# Tuning a minibinder against a Brevundimonas surface-adhesin E family protein

The target is a surface-adhesin E family protein from Brevundimonas, possibly a single domain of it: MVTKVRAGALFLAALTATASPAFAQADGLRLQLTGQGRFTYFADLDSVRPHTDGRASLRALQLNDEPMQIGDKRYLGGWSLWAFDCDNRSAQRLEFQSLTDDGQLGPATPTRTEPYPLVAGGDAAELAAVACREAEPRVDARTLAEAIALAADND

The starting design is a 90-residue minibinder: MKVRLVIYKLSGGEFLVELYDDEKLVKKTVLDAEELREFIQFLIVAFGDSLEIEAYSDDDDVELYVESGGRKYRIVINPDDDSVSIVEVP

Predicted structure:
Amino acid sequence: MVTKVRAGALFLAALTATASPAFAQADGLRLQLTGQGRFTYFADLDSVRPHTDGRASLRALQLNDEPMQIGDKRYLGGWSLWAFDCDNRSAQRLEFQSLTDDGQLGPATPTRTEPYPLVAGGDAAELAAVACREAEPRVDARTLAEAIALAADND
Amino acid sequence: MKVRLVIYKLSGGEFLVELYDDEKLVKKTVLDAEELREFIQFLIVAFGDSLEIEAYSDDDDVELYVESGGRKYRIVINPDDDSVSIVEVP
């Protein structure tokens, strides 16, 4: 039987769709907090892509420990695209896209750094643990606003 | 407008960084190599054509460059172990 027939689920989906103000509620994010230090990192669980060659990728939200005012803009951080070699234990950041406090995104810009080894306890290693499925995922934030609030709750 | 990152290599794989917006200090913190690499990437994307970076190390090798819309980069810093790198170039 095809799942698309799940009429009951569609009722439940109504709970979700809520053509409401999309940003606050329906962005449907599933973010896992992976590290909190000078930067707070969240893995975007829905972006995780395992590959057959022992590699994986995900998109991460990176938030500054405090917003930075530069010129007339206030930067919260940004979104980054990461690639990992799960077997050889390396990471490479492929793209970055800045995020300002008005919710606007800068252009997604290739950053193509050299791959570098994962360091235990480092931010990339904890993102890799999600991308490489080294443990059960958990959702810590479902909206950008929730993620920002968690980052501000810094310890 | 000119955004300027000044990096001082400390011992133990740490770096003191200062970020300036037209001579006004807007951030001063200590980062490890991974964090510094991330911060530089953020700055390149956000301010590339207006970004200048300078670094100071007793050990050696620093290198640098930058640019942005036309690409380029390099950086390095280095080692003796605590790399940072980055790269691209022509």

The site on the target combines a hydrophobic patch (Phe39, Met68, Ile70, Tyr75 and Phe96) with charged residues such as Arg38, Asp65, Arg93 and Asp123. The binder meets it mainly with its first helix and third strand. All structures and binding outcomes here are computed predictions, with no measurements behind them.

Each design changes the running best, which at first is the starting design.

## 1. Val26 to Leu

Binder Val26, on the third strand, only grazes target Gln69. Which way does Val26 to Leu shift affinity?

Result: Downward; predicted affinity drops.

The variant has no reliably modelled position on the target. Leucine may suit the strand less well than valine, but so faint a contact does not explain the loss. Val26 stays.

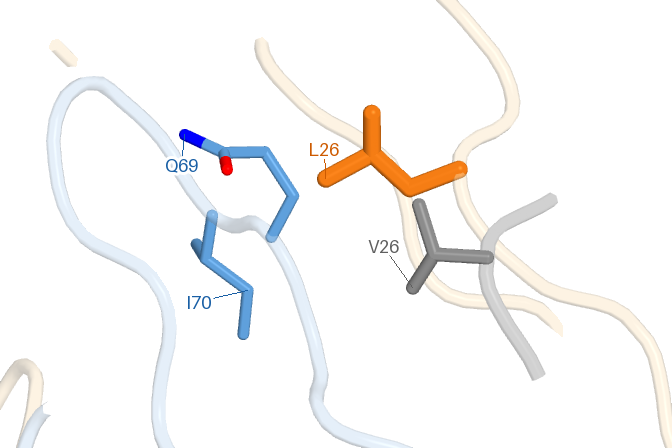
Val26 to Leu near target Gln69 and Ile70, with the old side chain in gray, the new one in orange and target residues in blue. Here and below, any dashes link polar atoms that lie close in one sampled model; the text follows the consensus of the predictions, so the two can differ.

## 2. Val26 to Thr

Threonine puts a hydroxyl at the same binder position, beside target Gln69. Is the Val26 to Thr variant a stronger binder than the running best?

Result: No, it is predicted to be weaker.

Again no clear binding arrangement emerges. With both a larger residue and a similarly shaped polar one failing, the position may need valine's shape and nonpolar character together.

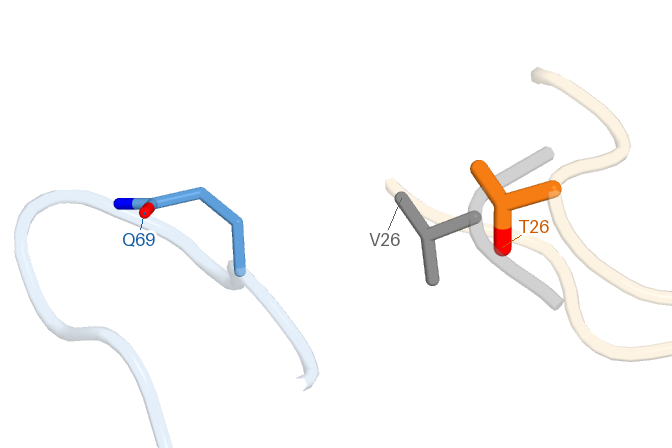
Val26 to Thr beside target Gln69.

## 3. Glu88 to Arg

Glu88, in a loop near the binder's end, brushes target Arg112. What is Glu88 to Arg likely to do to binding?

Result: The prediction is diminished binding.

The complex becomes uncertain. Repulsion between the new arginine and target Arg112 is a plausible cause, and Glu88 is kept.

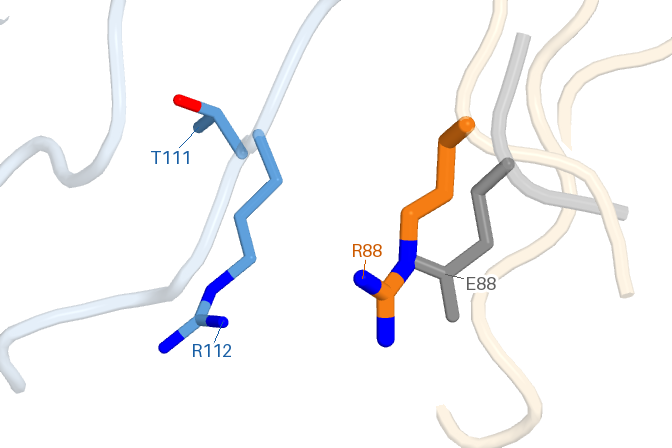
Glu88 to Arg with target Thr111 and Arg112.

## 4. Phe42 to Asn

Phe42, on the binder's helix, nestles against target Met68, Tyr75 and Phe96. What does Phe42 to Asn do to the interaction?

Result: It loosens the modelled interaction.

No dependable placement remains. A small, polar asparagine probably cannot cover the hydrophobic surface that the ring occupies.

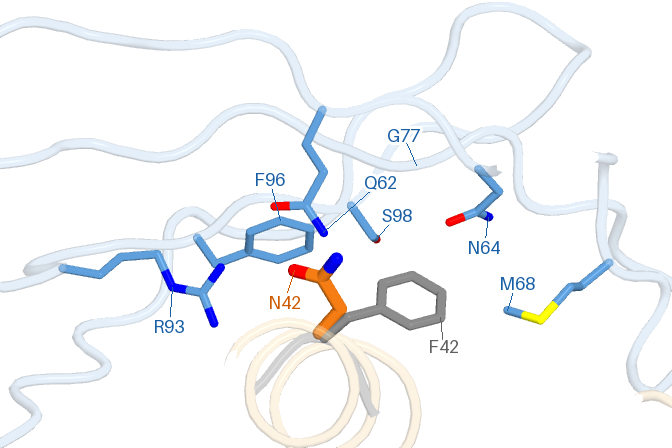
Phe42 to Asn, overlaid on the earlier pose, among target residues including Met68, Gly77 and Phe96.

## 5. Leu31 to Tyr

Binder Leu31, on the third strand, rests against target Arg38. Does the Leu31 to Tyr variant lose affinity?

Result: No, predicted affinity is roughly preserved.

Tyrosine also lies against Arg38. The binder shifts, and its Glu38 gains contact with target Phe39 while its Glu34 loses hydrogen bonds to the backbone of target Asp123 and Ala124. These effects may offset each other. The running best keeps Leu31.

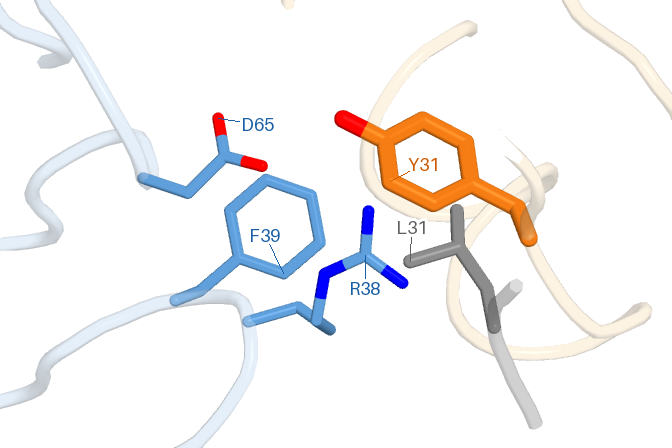
Leu31 to Tyr with target Arg38, Phe39 and Asp65.

## 6. Val87 to Leu

Val87, in a binder loop, leans on target Glu114. In which direction does Val87 to Leu move affinity?

Result: Neither; computed affinity is about the same.

The binder moves, and leucine finds no consistent partner on the target, suggesting that the valine contact contributes little. The change is not carried forward.

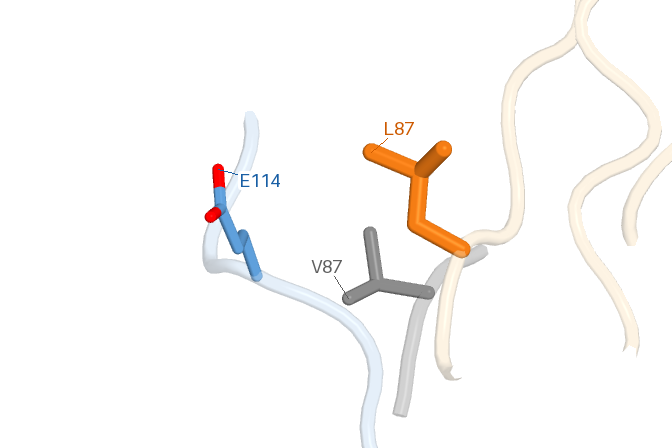
Val87 to Leu beside target Glu114.

## 7. Gln41 to His

Gln41, on the binder's helix, touches target Arg93 and Thr111. Does Gln41 to His make a stronger binder than the running best?

Result: No, the two are predicted to be about equivalent.

Histidine keeps only the Arg93 contact. As the binder repositions, its Glu38 loses a hydrogen bond to target Tyr41 and its packing against Arg93. The interface apparently tolerates these losses, but with no gain, Gln41 stays.

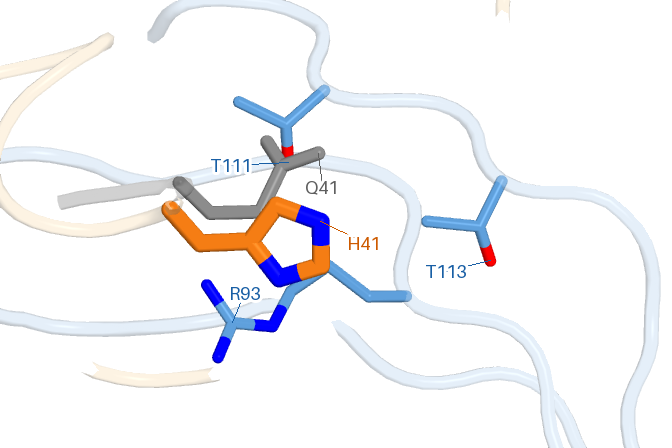
Gln41 to His with target Arg93, Thr111 and Thr113.

## 8. Val30 to Ile

Binder Val30, on the third strand, hydrogen-bonds through its backbone to target Arg38. How is Val30 to Ile likely to affect binding?

Result: It is expected to make little difference.

Isoleucine makes the same bond, which does not involve its side chain and probably explains the tolerance. Binder Glu38 again stops packing against target Arg93, at no evident cost. Val30 is retained.

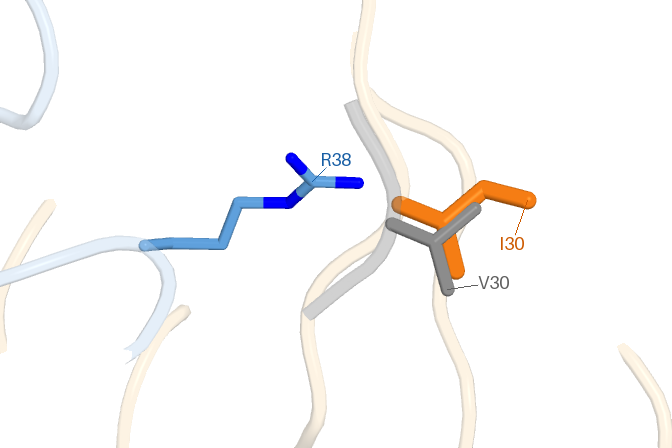
Val30 to Ile beside target Arg38.

## 9. Glu38 to Arg

From the binder's helix, Glu38 hydrogen-bonds to target Tyr41, touches Trp82 and forms a salt bridge with Arg93. What happens to the interaction with Glu38 to Arg?

Result: It is predicted to loosen.

The binder no longer settles into a clear position. A longer, positive side chain probably crowds this spot and repels target Arg93.

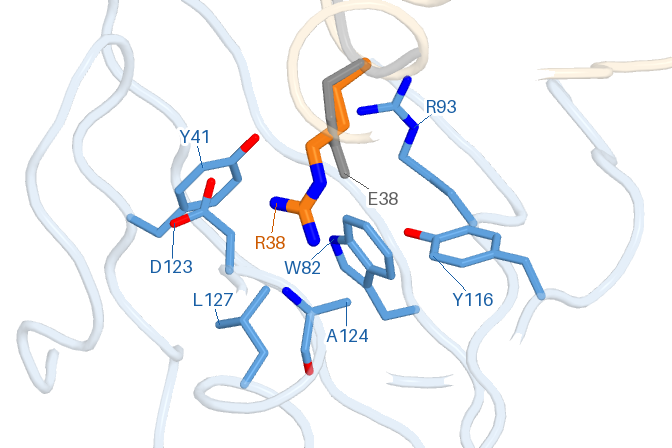
Glu38 to Arg, overlaid on the earlier pose, among target residues including Tyr41, Trp82 and Arg93.

## 10. Phe39 to Ile

Phe39 of the binder's helix sits against the target's own Phe39 and Met68. Does Phe39 to Ile cost affinity?

Result: Yes, predicted affinity is lost.

The bound arrangement is now doubtful. Hydrophobicity alone seems insufficient, perhaps because branched isoleucine lacks the ring's reach and flat face.

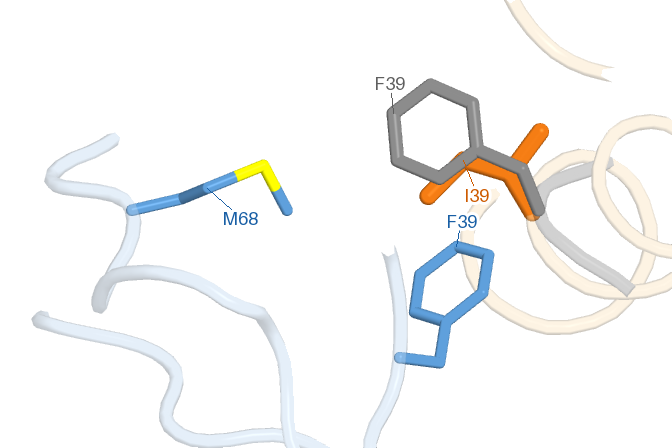
Binder Phe39 to Ile, overlaid on the earlier pose, with target Phe39 and Met68.

## 11. Asp21 to Lys

Asp21, on the binder's second strand, touches target Ile70 and hydrogen-bonds to the backbone of Gly71. Which way does Asp21 to Lys push affinity?

Result: Downward; affinity is expected to fall.

No convincing complex is modelled. Aspartate can accept a hydrogen bond from a backbone NH and lysine's side chain cannot, which may account for the drop.

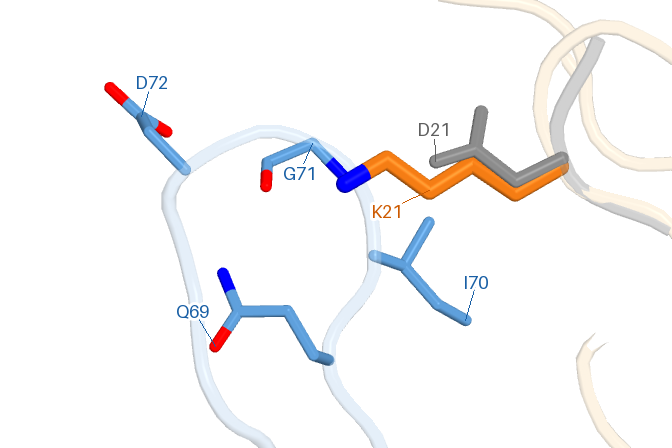
Asp21 to Lys, overlaid on the earlier pose, with target Gln69, Ile70, Gly71 and Asp72.

## 12. Arg37 to Lys

Arg37, on the binder's helix, lies against target Tyr116. Does the Arg37 to Lys variant bind more strongly than the running best?

Result: No, computed binding is weaker.

The charge survives, yet the binder's placement becomes unreliable. Arginine's flat guanidinium group may suit the tyrosine ring better than lysine's amine does.

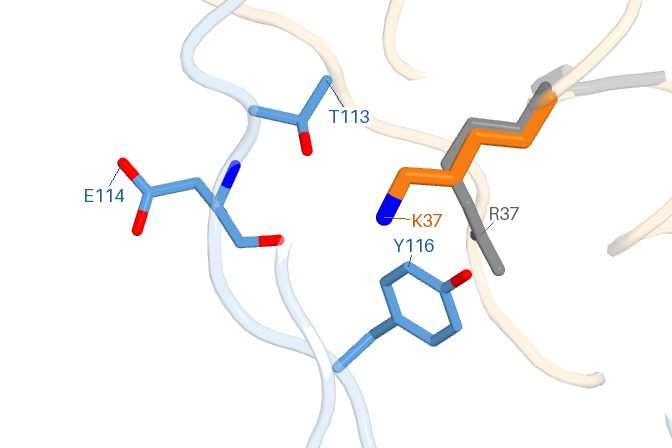
Arg37 to Lys, overlaid on the earlier pose, with target Thr113, Glu114 and Tyr116.

## 13. Asp21 to Val

Binder Asp21 still meets target Ile70 and the backbone of Gly71. What is Asp21 to Val likely to do to binding?

Result: It is predicted to diminish it.

The variant has no well-defined seat on the target. Like lysine, valine has no side-chain acceptor, so both outcomes point toward the hydrogen bond with Gly71. The starting design remains the running best.

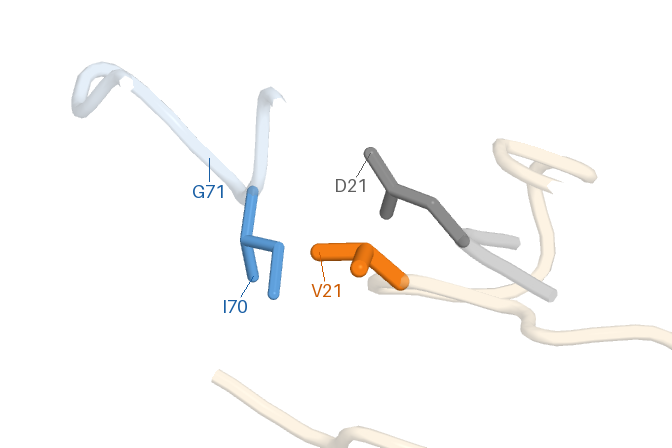
Asp21 to Val with target Ile70 and Gly71.

## 14. Ala46 to Val

Ala46, on the binder's helix, contacts target Tyr75. What does Ala46 to Val do to the interaction?

Result: It tightens the predicted interaction by a large margin.

Valine still meets Tyr75, and its extra carbons probably fill the space beside the ring better. The binder also shifts: its Glu34 reaches target Gly122, and its Glu35 hydrogen-bonds to the backbone of target Arg38. These contacts may help, although binder Arg71 now approaches the like-charged target Arg112. This design becomes the running best.

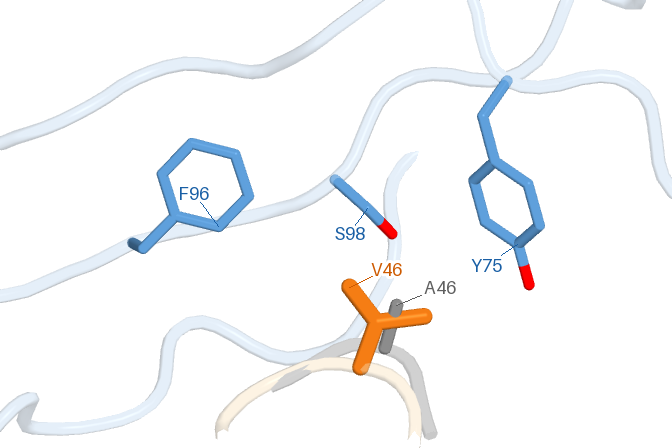
Ala46 to Val with target Tyr75, Phe96 and Ser98.

## 15. Glu35 to Ser

In the running best, Glu35 on the helix bonds to the backbone of target Arg38, touches Arg38 and Phe39, and sits near the negative Asp123. Does the Glu35 to Ser variant lose affinity?

Result: Yes, modelled affinity falls.

Serine still touches both residues and removes the like-charge pairing, but it lacks the backbone bond. The binder moves, and its Thr29 also loses a hydrogen bond to target Arg38. Serine is probably too short to sustain this network, and Glu35 stays.

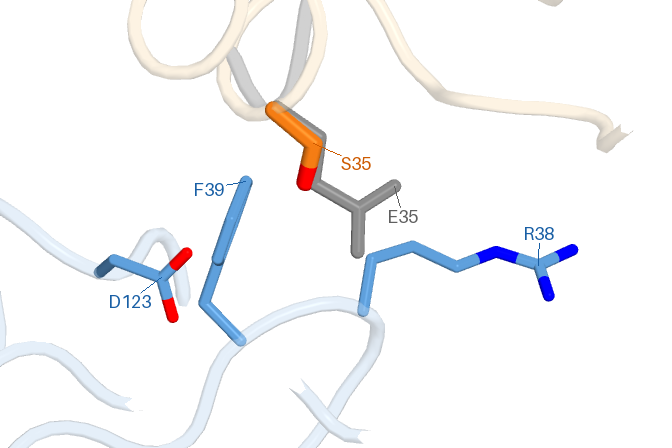
Glu35 to Ser, with the old binder overlaid on the new pose, near target Arg38, Phe39 and Asp123.

## 16. Phe47 to Val

Phe47, on the binder's helix, presses against target Ile70 and Tyr75. In which direction does Phe47 to Val shift affinity?

Result: Upward; predicted affinity rises.

Valine only skims Ile70, so local contacts do not explain the gain. Elsewhere, binder Lys27 adds a salt bridge to target Glu66, and binder Glu38 gains contacts with target Phe39 and Asp123. Binder Asp21 leaves target Ile70, while binder Glu35 parts from target Phe39 and the like-charged Asp123. Removing the ring may let the rest of the interface settle better. The change is kept.

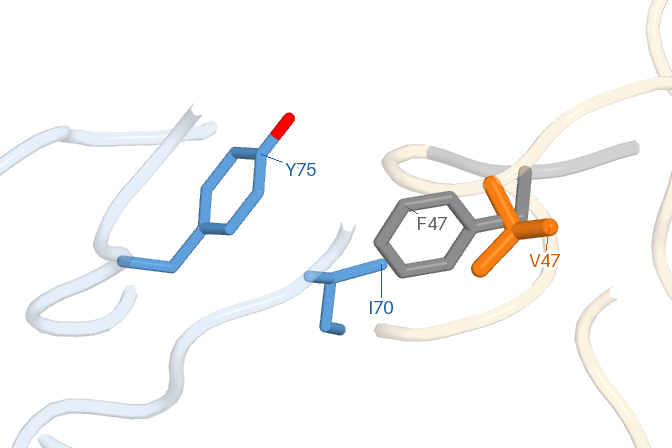
Phe47 to Val with target Ile70 and Tyr75.

## What this target wants from a binder

The best design overall carries Ala46 to Val and Phe47 to Val. It has a confidently modelled interface and is predicted to bind far better than the start.

Its sequence is: MKVRLVIYKLSGGEFLVELYDDEKLVKKTVLDAEELREFIQFLIVVVGDSLEIEAYSDDDDVELYVESGGRKYRIVINPDDDSVSIVEVP

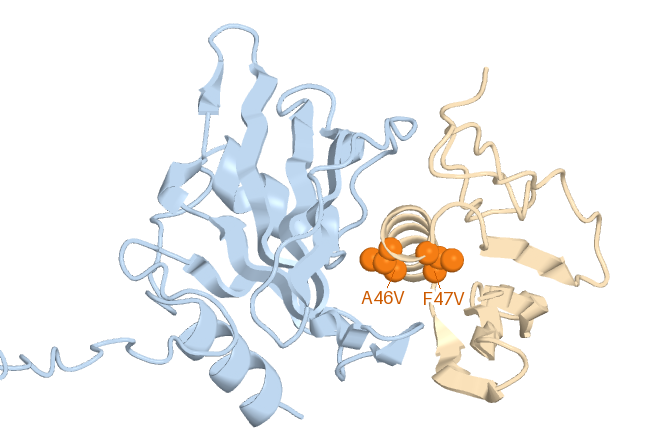
The final complex, with the target in pale blue, the binder in pale orange and the changed side chains, Val46 and Val47, as orange spheres.

The predictions favor a helix that lays two aromatic rings, binder Phe39 and Phe42, across the target's hydrophobic patch. Further along, they prefer valine to alanine at 46, against target Tyr75. With Val46 present, they also prefer valine to phenylalanine at 47, so more bulk is not always an advantage.

Around this core, they favor specific polar side chains on the binder: Asp21 for the backbone of target Gly71, Glu35 for the backbone of target Arg38, Arg37 against target Tyr116, and Glu38 at target Tyr41. The changes tried at binder positions 30, 31, 41 and 87 make little predicted difference.

The predictions argue against removing the rings at binder positions 39 and 42, reversing the negative charges at 21, 38 and 88, or giving up the side-chain hydrogen bonds at 21 and 35. Even mild-looking swaps of Val26 and Arg37 lower predicted affinity.